The target is a bacterial acyl-CoA dehydrogenase.

Target sequence: MIGEPGEGFKIAMSAIDQGRFTVAAGACGLIRACLEASVKYCHERQAFGQEIGRFQLVQQMIAKMVRGYETSRLLVFRAAELKNRGIRNTRETSLAKWHACDCAFEAANDAVQIHGAYGYSNEYPVERYLRNARGAVIYEGTREIHTILQAEYALGYRVDKPLRCPQPPAQGYEAVAARG

Starting binder: MNIERIVLYILRNTTDPDIALNAVDFFLHDTDPDGAELARRAAEDPEAFEELKAHFRRLVEEAQ

Predicted starting complex, target first:
Amino acid sequence: MIGEPGEGFKIAMSAIDQGRFTVAAGACGLIRACLEASVKYCHERQAFGQEIGRFQLVQQMIAKMVRGYETSRLLVFRAAELKNRGIRNTRETSLAKWHACDCAFEAANDAVQIHGAYGYSNEYPVERYLRNARGAVIYEGTREIHTILQAEYALGYRVDKPLRCPQPPAQGYEAVAARG
Amino acid sequence: MNIERIVLYILRNTTDPDIALNAVDFFLHDTDPDGAELARRAAEDPEAFEELKAHFRRLVEEAQ
């Protein structure tokens, strides 16, 4: 046990946010790994006399990986900046985890399809990416829990306590949108 | 943003090294390519994992 008796509860809540943050950032890395592996394979593999990256169905999968990576990355960096400033980031982390993990699962499935549809072995790293992405969707709160959390924040039913050095909360769309 | 502090915190507070190393690789990709490569290697090498933690501990301690 680390810290004073009252610290046990606060440390436990911080650990939940940290686990979700780490999963969200790891999911971002997984999306990029899928994207890079797929881009590389698209240039290496040919079908019908051209690189498979020339086919629009393959391009669609690549574009979804790009979109998922760039959007997830922004959500994770927002949560990271709040963490660096000592500001509670439960809402931001929950959203980043939800989105990045969904995107990583989709990216891993598409990466396997890109590699498998054009002729490969189970020994490419993309099957490992798929297993990791499935775990990430389940770990640190299911999709259903994060959807409830986000709705509760948006409706004002959930308000986080500040950390030990409180700053004005960066939470709740009410503070940003309602009277702005 | 203090990337080194974030990375050290991830490495010291993880129960799943694979997910943590993916997160570290993500944060280092653009700013510390050597550290990102070490994170990718550490997934299969416990000695590289400890080296990564020690490296970032030193960086955080050296920062003012």
């Amino acid at each position: 046990m680390i810290g004073e008796p009252g610290e046990g509860f606060k440390i436990a809540m911080s650990a939940i946010d940290q686990g979700r943050f780490t999963v969200a950032a790891g999911a971002c890395g997984l999306i990029r790994a899928c994207l890079e592996a797929s881009v590389k394979y698209c240039h290496e593999r040919q079908a019908f006399g051209q690189e498979i990256g020339r086919f629009q169905l393959v391009q669609q999968m690549i574009a979804k990986m790009v979109r998922g990576y760039e959007t997830s990355r922004l959500l994770v960096f927002r949560a990271a900046e709040l963490k660096n400033r000592g500001i509670r980031n439960t809402r931001e982390t929950s959203l980043a985890k939800w989105h990045a993990c969904d995107c990583a699962f989709e990216a891993a499935n598409d990466a396997v399809q890109i590699h498998g549809a054009y002729g490969y072995s189970n020994e490419y790293p993309v099957e490992r990416y798929l297993r990791n992405a499935r775990g990430a969707v389940i770990y640190e709160g299911t999709r259903e829990i994060h959807t409830i959390l986000q709705a509760e924040y948006a409706l004002g039913y959930r308000v986080d306590k500040p950390l030990r050095c409180p700053q004005p909360p960066a939470q709740g769309y009410e503070a940003v949108a309602a009277r702005g | 943003m203090n990337i080194e502090r974030i990375v050290l915190y991830i490495l010291r507070n993880t129960t799943d090294p694979d997910i943590a190393l993916n997160a570290v690789d993500f944060f280092l990709h653009d700013t510390d390519p050597d550290g990102a490569e070490l994170a990718r290697r550490a997934a299969e090498d416990p000695e590289a994992f400890e080296e990564l933690k020690a490296h970032f501990r030193r960086l955080v301690e050296e920062a003012q």

All structures here are predicted, and every binding outcome is computed from them rather than measured.

## Candidate 1

Problem: The baseline, meaning the best design so far, is initially the starting binder. Its Ile6 touches target Phe21, Ala80 and Asn84, and its Phe26 sits among target Ala25, Cys28, Tyr69, Arg73, Val76 and Phe77. Is the Ile6→Trp/Phe26→Lys variant predicted to bind worse?

Solution: Yes, far worse, with no reliable placement on the target. Lysine brings charge to a largely hydrophobic patch and tryptophan may crowd its neighbours, so either could be responsible.

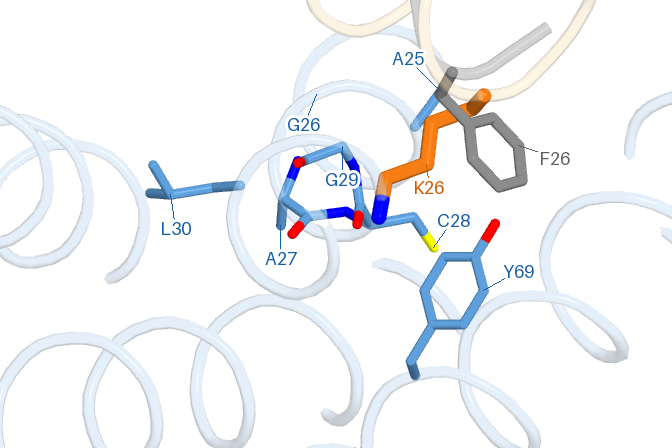
Phe26→Lys, overlaid on the baseline pose near target Ala25, Cys28 and Tyr69, with the old side chain gray, the new orange and target residues blue. Dashes in these pictures mark polar contacts in a single prediction; the text follows the consensus of the predictions, so the two can differ.

## Candidate 2

Problem: Binder Ile10 grazes target Gln18, Phe21 and Thr22, while binder Ile19 rests on Thr22 and Val23. Say what Ile10→Pro/Ile19→Val does to the modelled interaction.

Solution: It loosens it greatly. Pro10 touches target Thr22 and Val19 keeps the old partners, but binder Met1 and Phe27 leave target Ala80. Proline may distort the first helix, outweighing a new salt bridge from binder Glu44 to target Arg128.

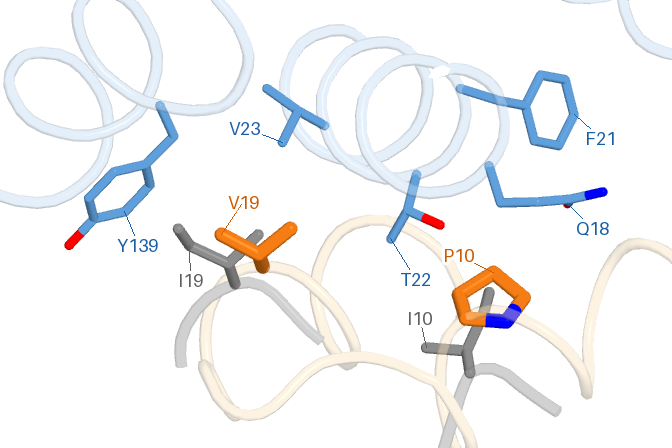
Ile10→Pro/Ile19→Val beside target Gln18, Phe21, Thr22 and Val23.

## Candidate 3

Problem: Binder Met1 lies against target Phe77 and Ala80, and binder Asn22 against Gly26. Does Met1→Gln/Asn22→His weaken or strengthen predicted binding?

Solution: It weakens it. His22 extends to target Gly29, Leu30 and Tyr129 and hydrogen-bonds to Asn132, but Gln1 finds no lasting partner, and binder Phe27 leaves target Ala80. Lost hydrophobic contact may cost more than histidine adds.

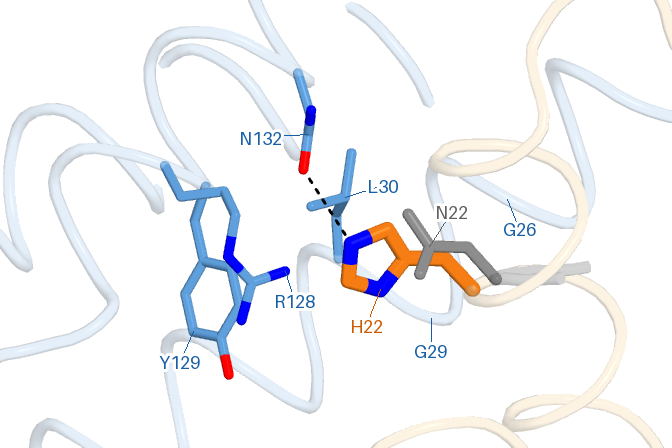
Asn22→His among target Gly26, Leu30, Tyr129 and Asn132.

## Candidate 4

Problem: Binder Tyr9 touches target Gln18 and Lys83, and binder Ala23 meets Ala25. Is Tyr9→Gln/Ala23→Leu expected to bind worse than the baseline?

Solution: Yes, much worse, and no dependable pose emerges. Alanine facing alanine suggests closely spaced helices with little room for leucine, though the change at binder position 9 may also matter.

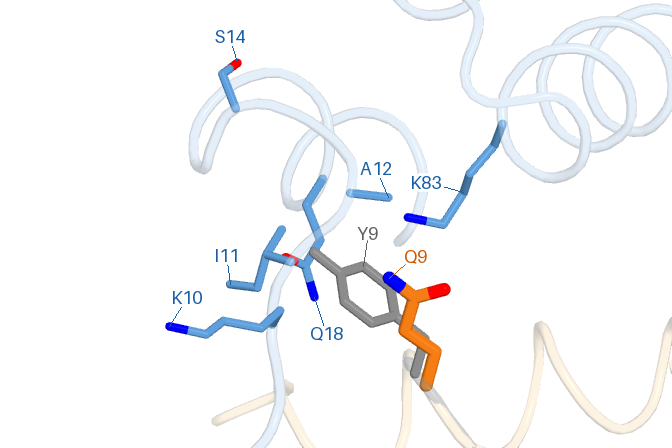
Tyr9→Gln near target Gln18 and Lys83.

## Candidate 5

Problem: Binder Ala23 contacts target Ala25, and binder Asp30 forms a salt bridge with Arg73. What does Ala23→Ile/Asp30→Glu do to the predicted interaction?

Solution: It loosens it severely, leaving the binder's position uncertain. Glutamate preserves the charge, so isoleucine's branched bulk is the likelier cause, although a longer acid could also fit poorly.

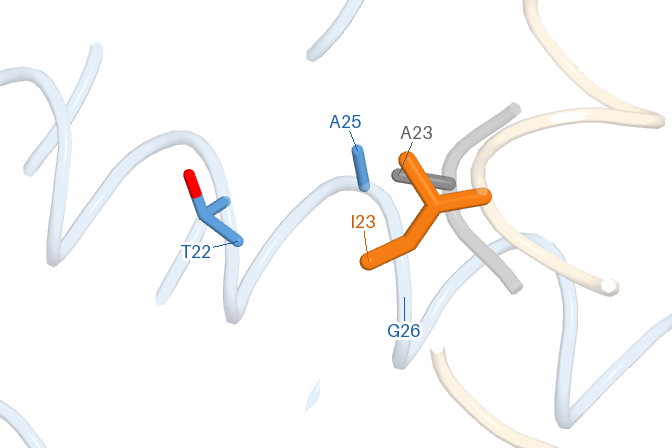
Ala23→Ile facing target Thr22, Ala25 and Gly26.

## Candidate 6

Problem: Binder Asn2 makes a backbone hydrogen bond with target Asn84, and binder Asn22 touches Gly26. Does Asn2→Leu/Asn22→Ser weaken or strengthen modelled binding?

Solution: Neither; it is about steady, and the baseline stays. Leu2 leans on target Asn84, and Ser22 hydrogen-bonds to the backbone of target Gly26 and Leu30. These contacts may compensate as binder Met1 leaves target Phe77 and Ala80, and binder Phe27 leaves Ala80.

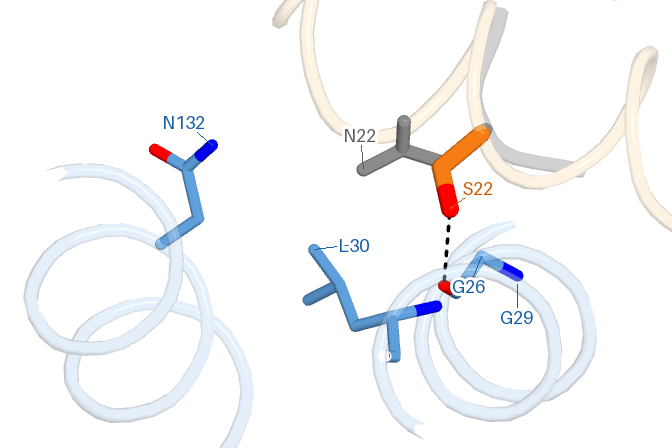
Asn22→Ser beside target Gly26, Gly29, Leu30 and Asn132.

## Candidate 7

Problem: Binder Tyr9 meets target Gln18 and Lys83, while binder Phe26 fills the patch around Tyr69 and Phe77. Is Tyr9→Met/Phe26→Tyr a worse predicted binder than the baseline?

Solution: Yes, by a wide margin, with no trustworthy pose. Tyrosine's hydroxyl may lack room or a polar partner in that patch, but methionine's share cannot be separated.

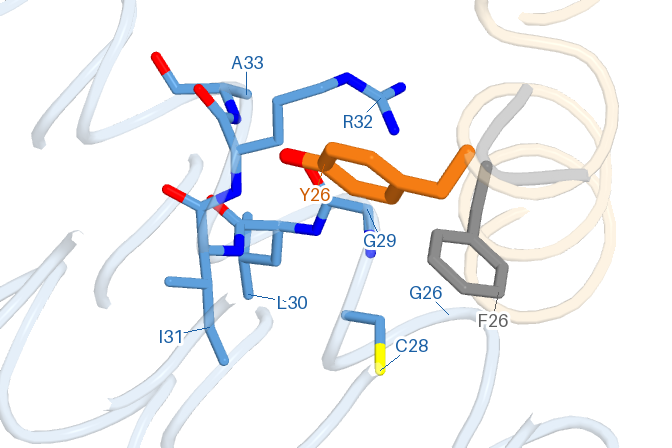
Phe26→Tyr, overlaid on the baseline pose near target Cys28, Gly29 and Arg32.

## Candidate 8

Problem: Binder Asn22 rests only on target Gly26. Say what Asn22→Phe does to the computed interaction.

Solution: It tightens it, and Phe22 enters the baseline. The ring covers target Gly26, Gly29, Leu30, Tyr129 and Asn132, the binder shifts, and its Glu44 pairs with target Arg128. Glycines lack side chains, which probably leaves a shelf for a flat hydrophobic ring. Made alone, this change earns the credit.

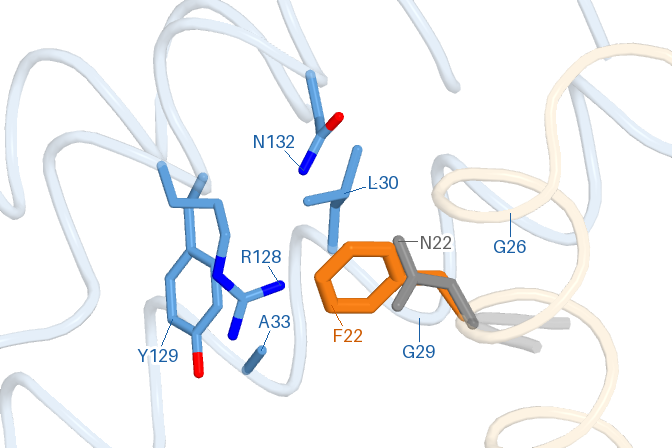
Asn22→Phe against target Gly26, Gly29, Leu30, Tyr129 and Asn132.

## Candidate 9

Problem: Binder Ile19 now contacts target Val23 and Gly26, and binder Asp30 still pairs with Arg73. Does Ile19→Ala/Asp30→Asn weaken or strengthen predicted binding?

Solution: It weakens it greatly. Ala19 only brushes target Thr22 and Gly26, and neutral Asn30 has no stable partner. Binder Phe22 also loses target Gly29, and the Glu44 salt bridge disappears. Reduced packing and lost charge pairing may both contribute.

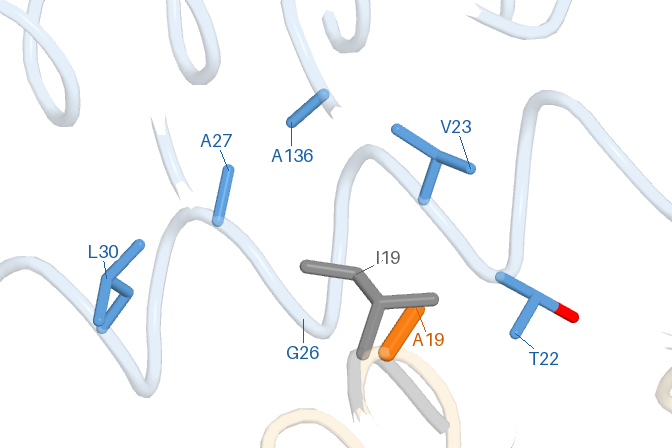
Ile19→Ala near target Thr22, Val23 and Gly26.

## Candidate 10

Problem: Binder Met1 touches target Phe77 and Ala80, while binder Asp16 grazes Tyr139. Is Met1→Arg/Asp16→Glu expected to bind worse than the baseline?

Solution: Yes, far worse. The pose moves, with Glu16 against target Tyr139 and binder Arg40 paired with target Glu36. However, Arg1 holds nothing steadily, binder Ile6 and Phe27 leave target Ala80, and binder Asp25 loses a backbone hydrogen bond with target Arg32. Arginine probably suits methionine's hydrophobic site poorly.

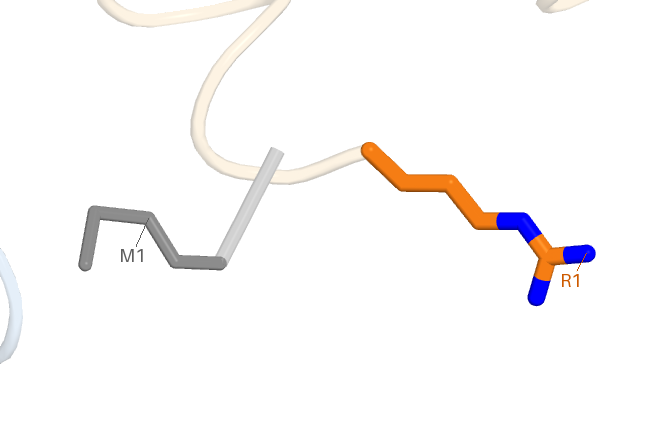
Met1→Arg, with the baseline overlaid on the new pose and no target residue near enough to draw.

## Candidate 11

Problem: Binder Ala43, in the third helix, just reaches target Arg128, and binder Arg57 has no regular target contact. What does Ala43→Gln/Arg57→Glu do to the modelled interaction?

Solution: It tightens it, and both changes join the baseline. Gln43 hydrogen-bonds to target Arg128, while the pose shifts and binder Ile6 leaves target Ala80. The new bond is a plausible reason, but Glu57, though still without a partner, could help through overall charge.

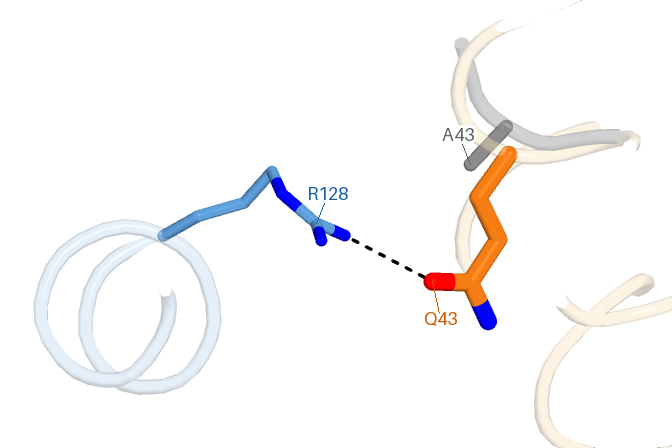
Ala43→Gln beside target Arg128.

## Candidate 12

Problem: Binder Tyr9 touches target Phe9, Gln18 and Lys83, and binder Phe26 occupies the patch around Tyr69 and Phe77. Does Tyr9→Asp/Phe26→Leu weaken or strengthen predicted binding?

Solution: It strengthens it, and both changes carry forward. Asp9 forms a salt bridge with target Lys83, and binder Met1, Asn2 and Ile6 gain contacts with target Glu81, Asn84 and Lys83, respectively. Leu26 stays in the patch, adding target Gly29 but losing Arg73 and Val76. The charge pair may drive the gain, with leucine tolerated.

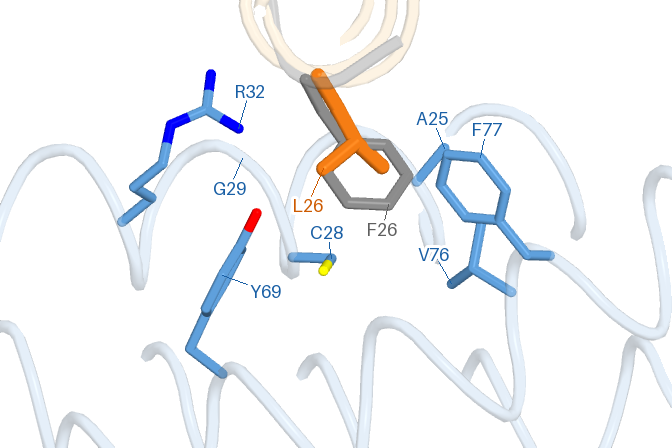
Phe26→Leu among target Ala25, Cys28, Tyr69 and Phe77.

## Candidate 13

Problem: Binder Asn2 has a backbone hydrogen bond with target Asn84, while binder Asp30 now lacks a steady partner. Is Asn2→Phe/Asp30→Ala predicted to bind worse than the baseline?

Solution: Yes, much worse, with no convincing placement. Phenylalanine may disturb the binder's first helical turn, or Asp30 may help through longer-range attraction. The contacts do not settle it.

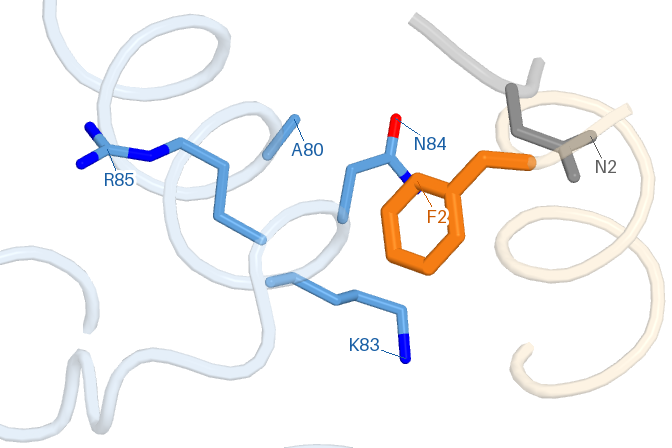
Asn2→Phe, overlaid on the baseline pose near target Ala80, Lys83, Asn84 and Arg85.

## Candidate 14

Problem: Binder Thr15, in a loop, makes no lasting target contact, and binder Leu26 touches target Ala25, Cys28, Gly29, Tyr69 and Phe77. Say what Thr15→Asp/Leu26→Phe does to the predicted interaction.

Solution: It tightens it, and both changes enter the baseline. Phe26 trades target Gly29 for Arg73 and Val76. Binder Phe27 also gains Val76, though binder Ile10 leaves target Phe21. The ring probably fills the patch better than leucine, but an indirect effect of Asp15, which has no steady partner, remains possible.

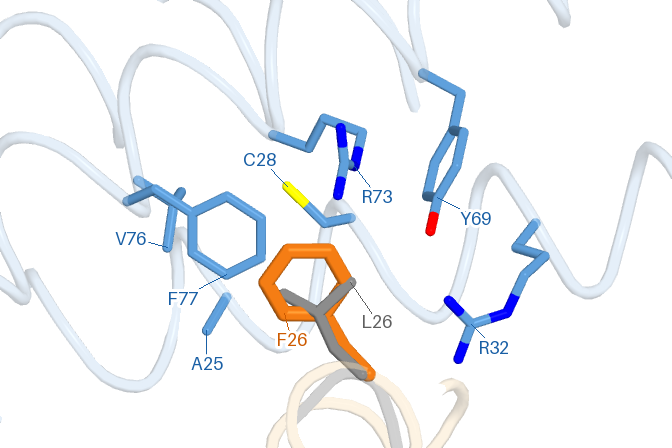
Leu26→Phe among target Tyr69, Arg73, Val76 and Phe77.

## Candidate 15

Problem: Binder Ile19 rests on target Val23, Gly26 and Leu30, and binder Ala23 on Ala25. Does Ile19→Tyr/Ala23→Ile weaken or strengthen computed binding?

Solution: It weakens it sharply, and no reliable pose is found. Both changes add bulk where the helices probably sit close. Every enlargement of Ala23 has ended this way, though always alongside another change.

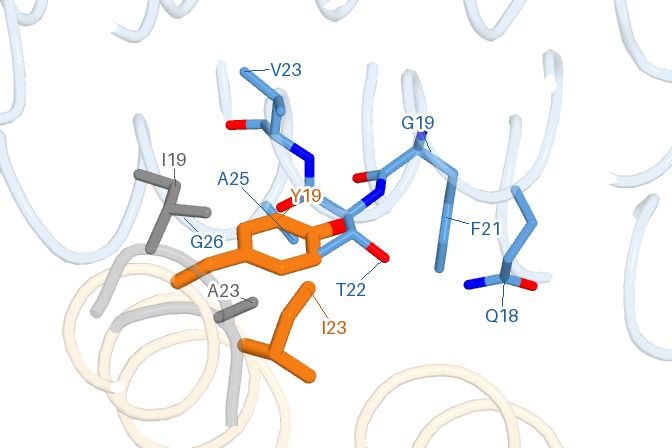
Ile19→Tyr/Ala23→Ile, overlaid on the baseline pose near target Thr22, Val23, Ala25 and Gly26.

## What the target wants

Candidate 14 is the best design, with a confidently modelled interface and far better predicted binding than the start. It carries Tyr9→Asp/Thr15→Asp/Asn22→Phe/Ala43→Gln/Arg57→Glu.

Final binder: MNIERIVLDILRNTDDPDIALFAVDFFLHDTDPDGAELARRAQEDPEAFEELKAHFERLVEEAQ

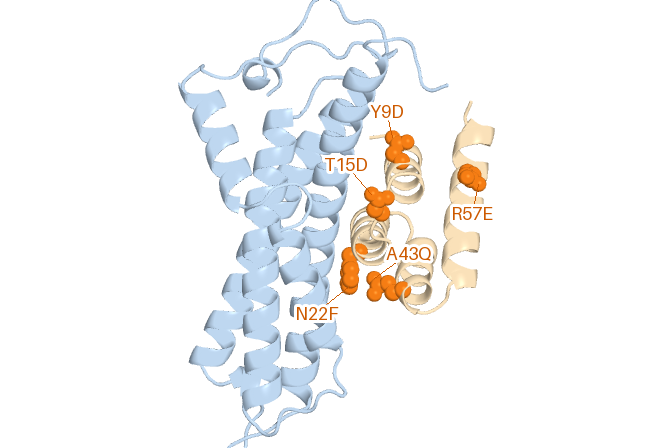
The final complex, with the target pale blue, the binder pale orange and side chains that differ from the start as orange spheres.

The predictions favor a hydrophobic face on the binder's second helix. Phe22, the only change tested alone, covers the target's Gly26 and Gly29 shelf. Binder Phe26 and Phe27 fill the patch around target Ala25, Val76 and Phe77, with leucine workable at 26. Binder position 19 appears to suit a medium aliphatic side chain, and position 23 a small one. Nearer the N-terminus, binder Met1 covers target Phe77 and Ala80, and binder Ile6 meets target Phe21.

Around this core, the models favor polar partners for the target's basic residues: binder Asp9 for Lys83, Asp25 for Arg32 and Gln43 for Arg128. Binder Asp30 seems worth keeping despite its faded salt bridge, since every replacement was part of a far weaker prediction.

Paired changes make the warnings less certain, but the predictions argue against bulk at binder position 23, lysine or tyrosine at 26, polar or charged replacements for Met1, and proline within the first helix.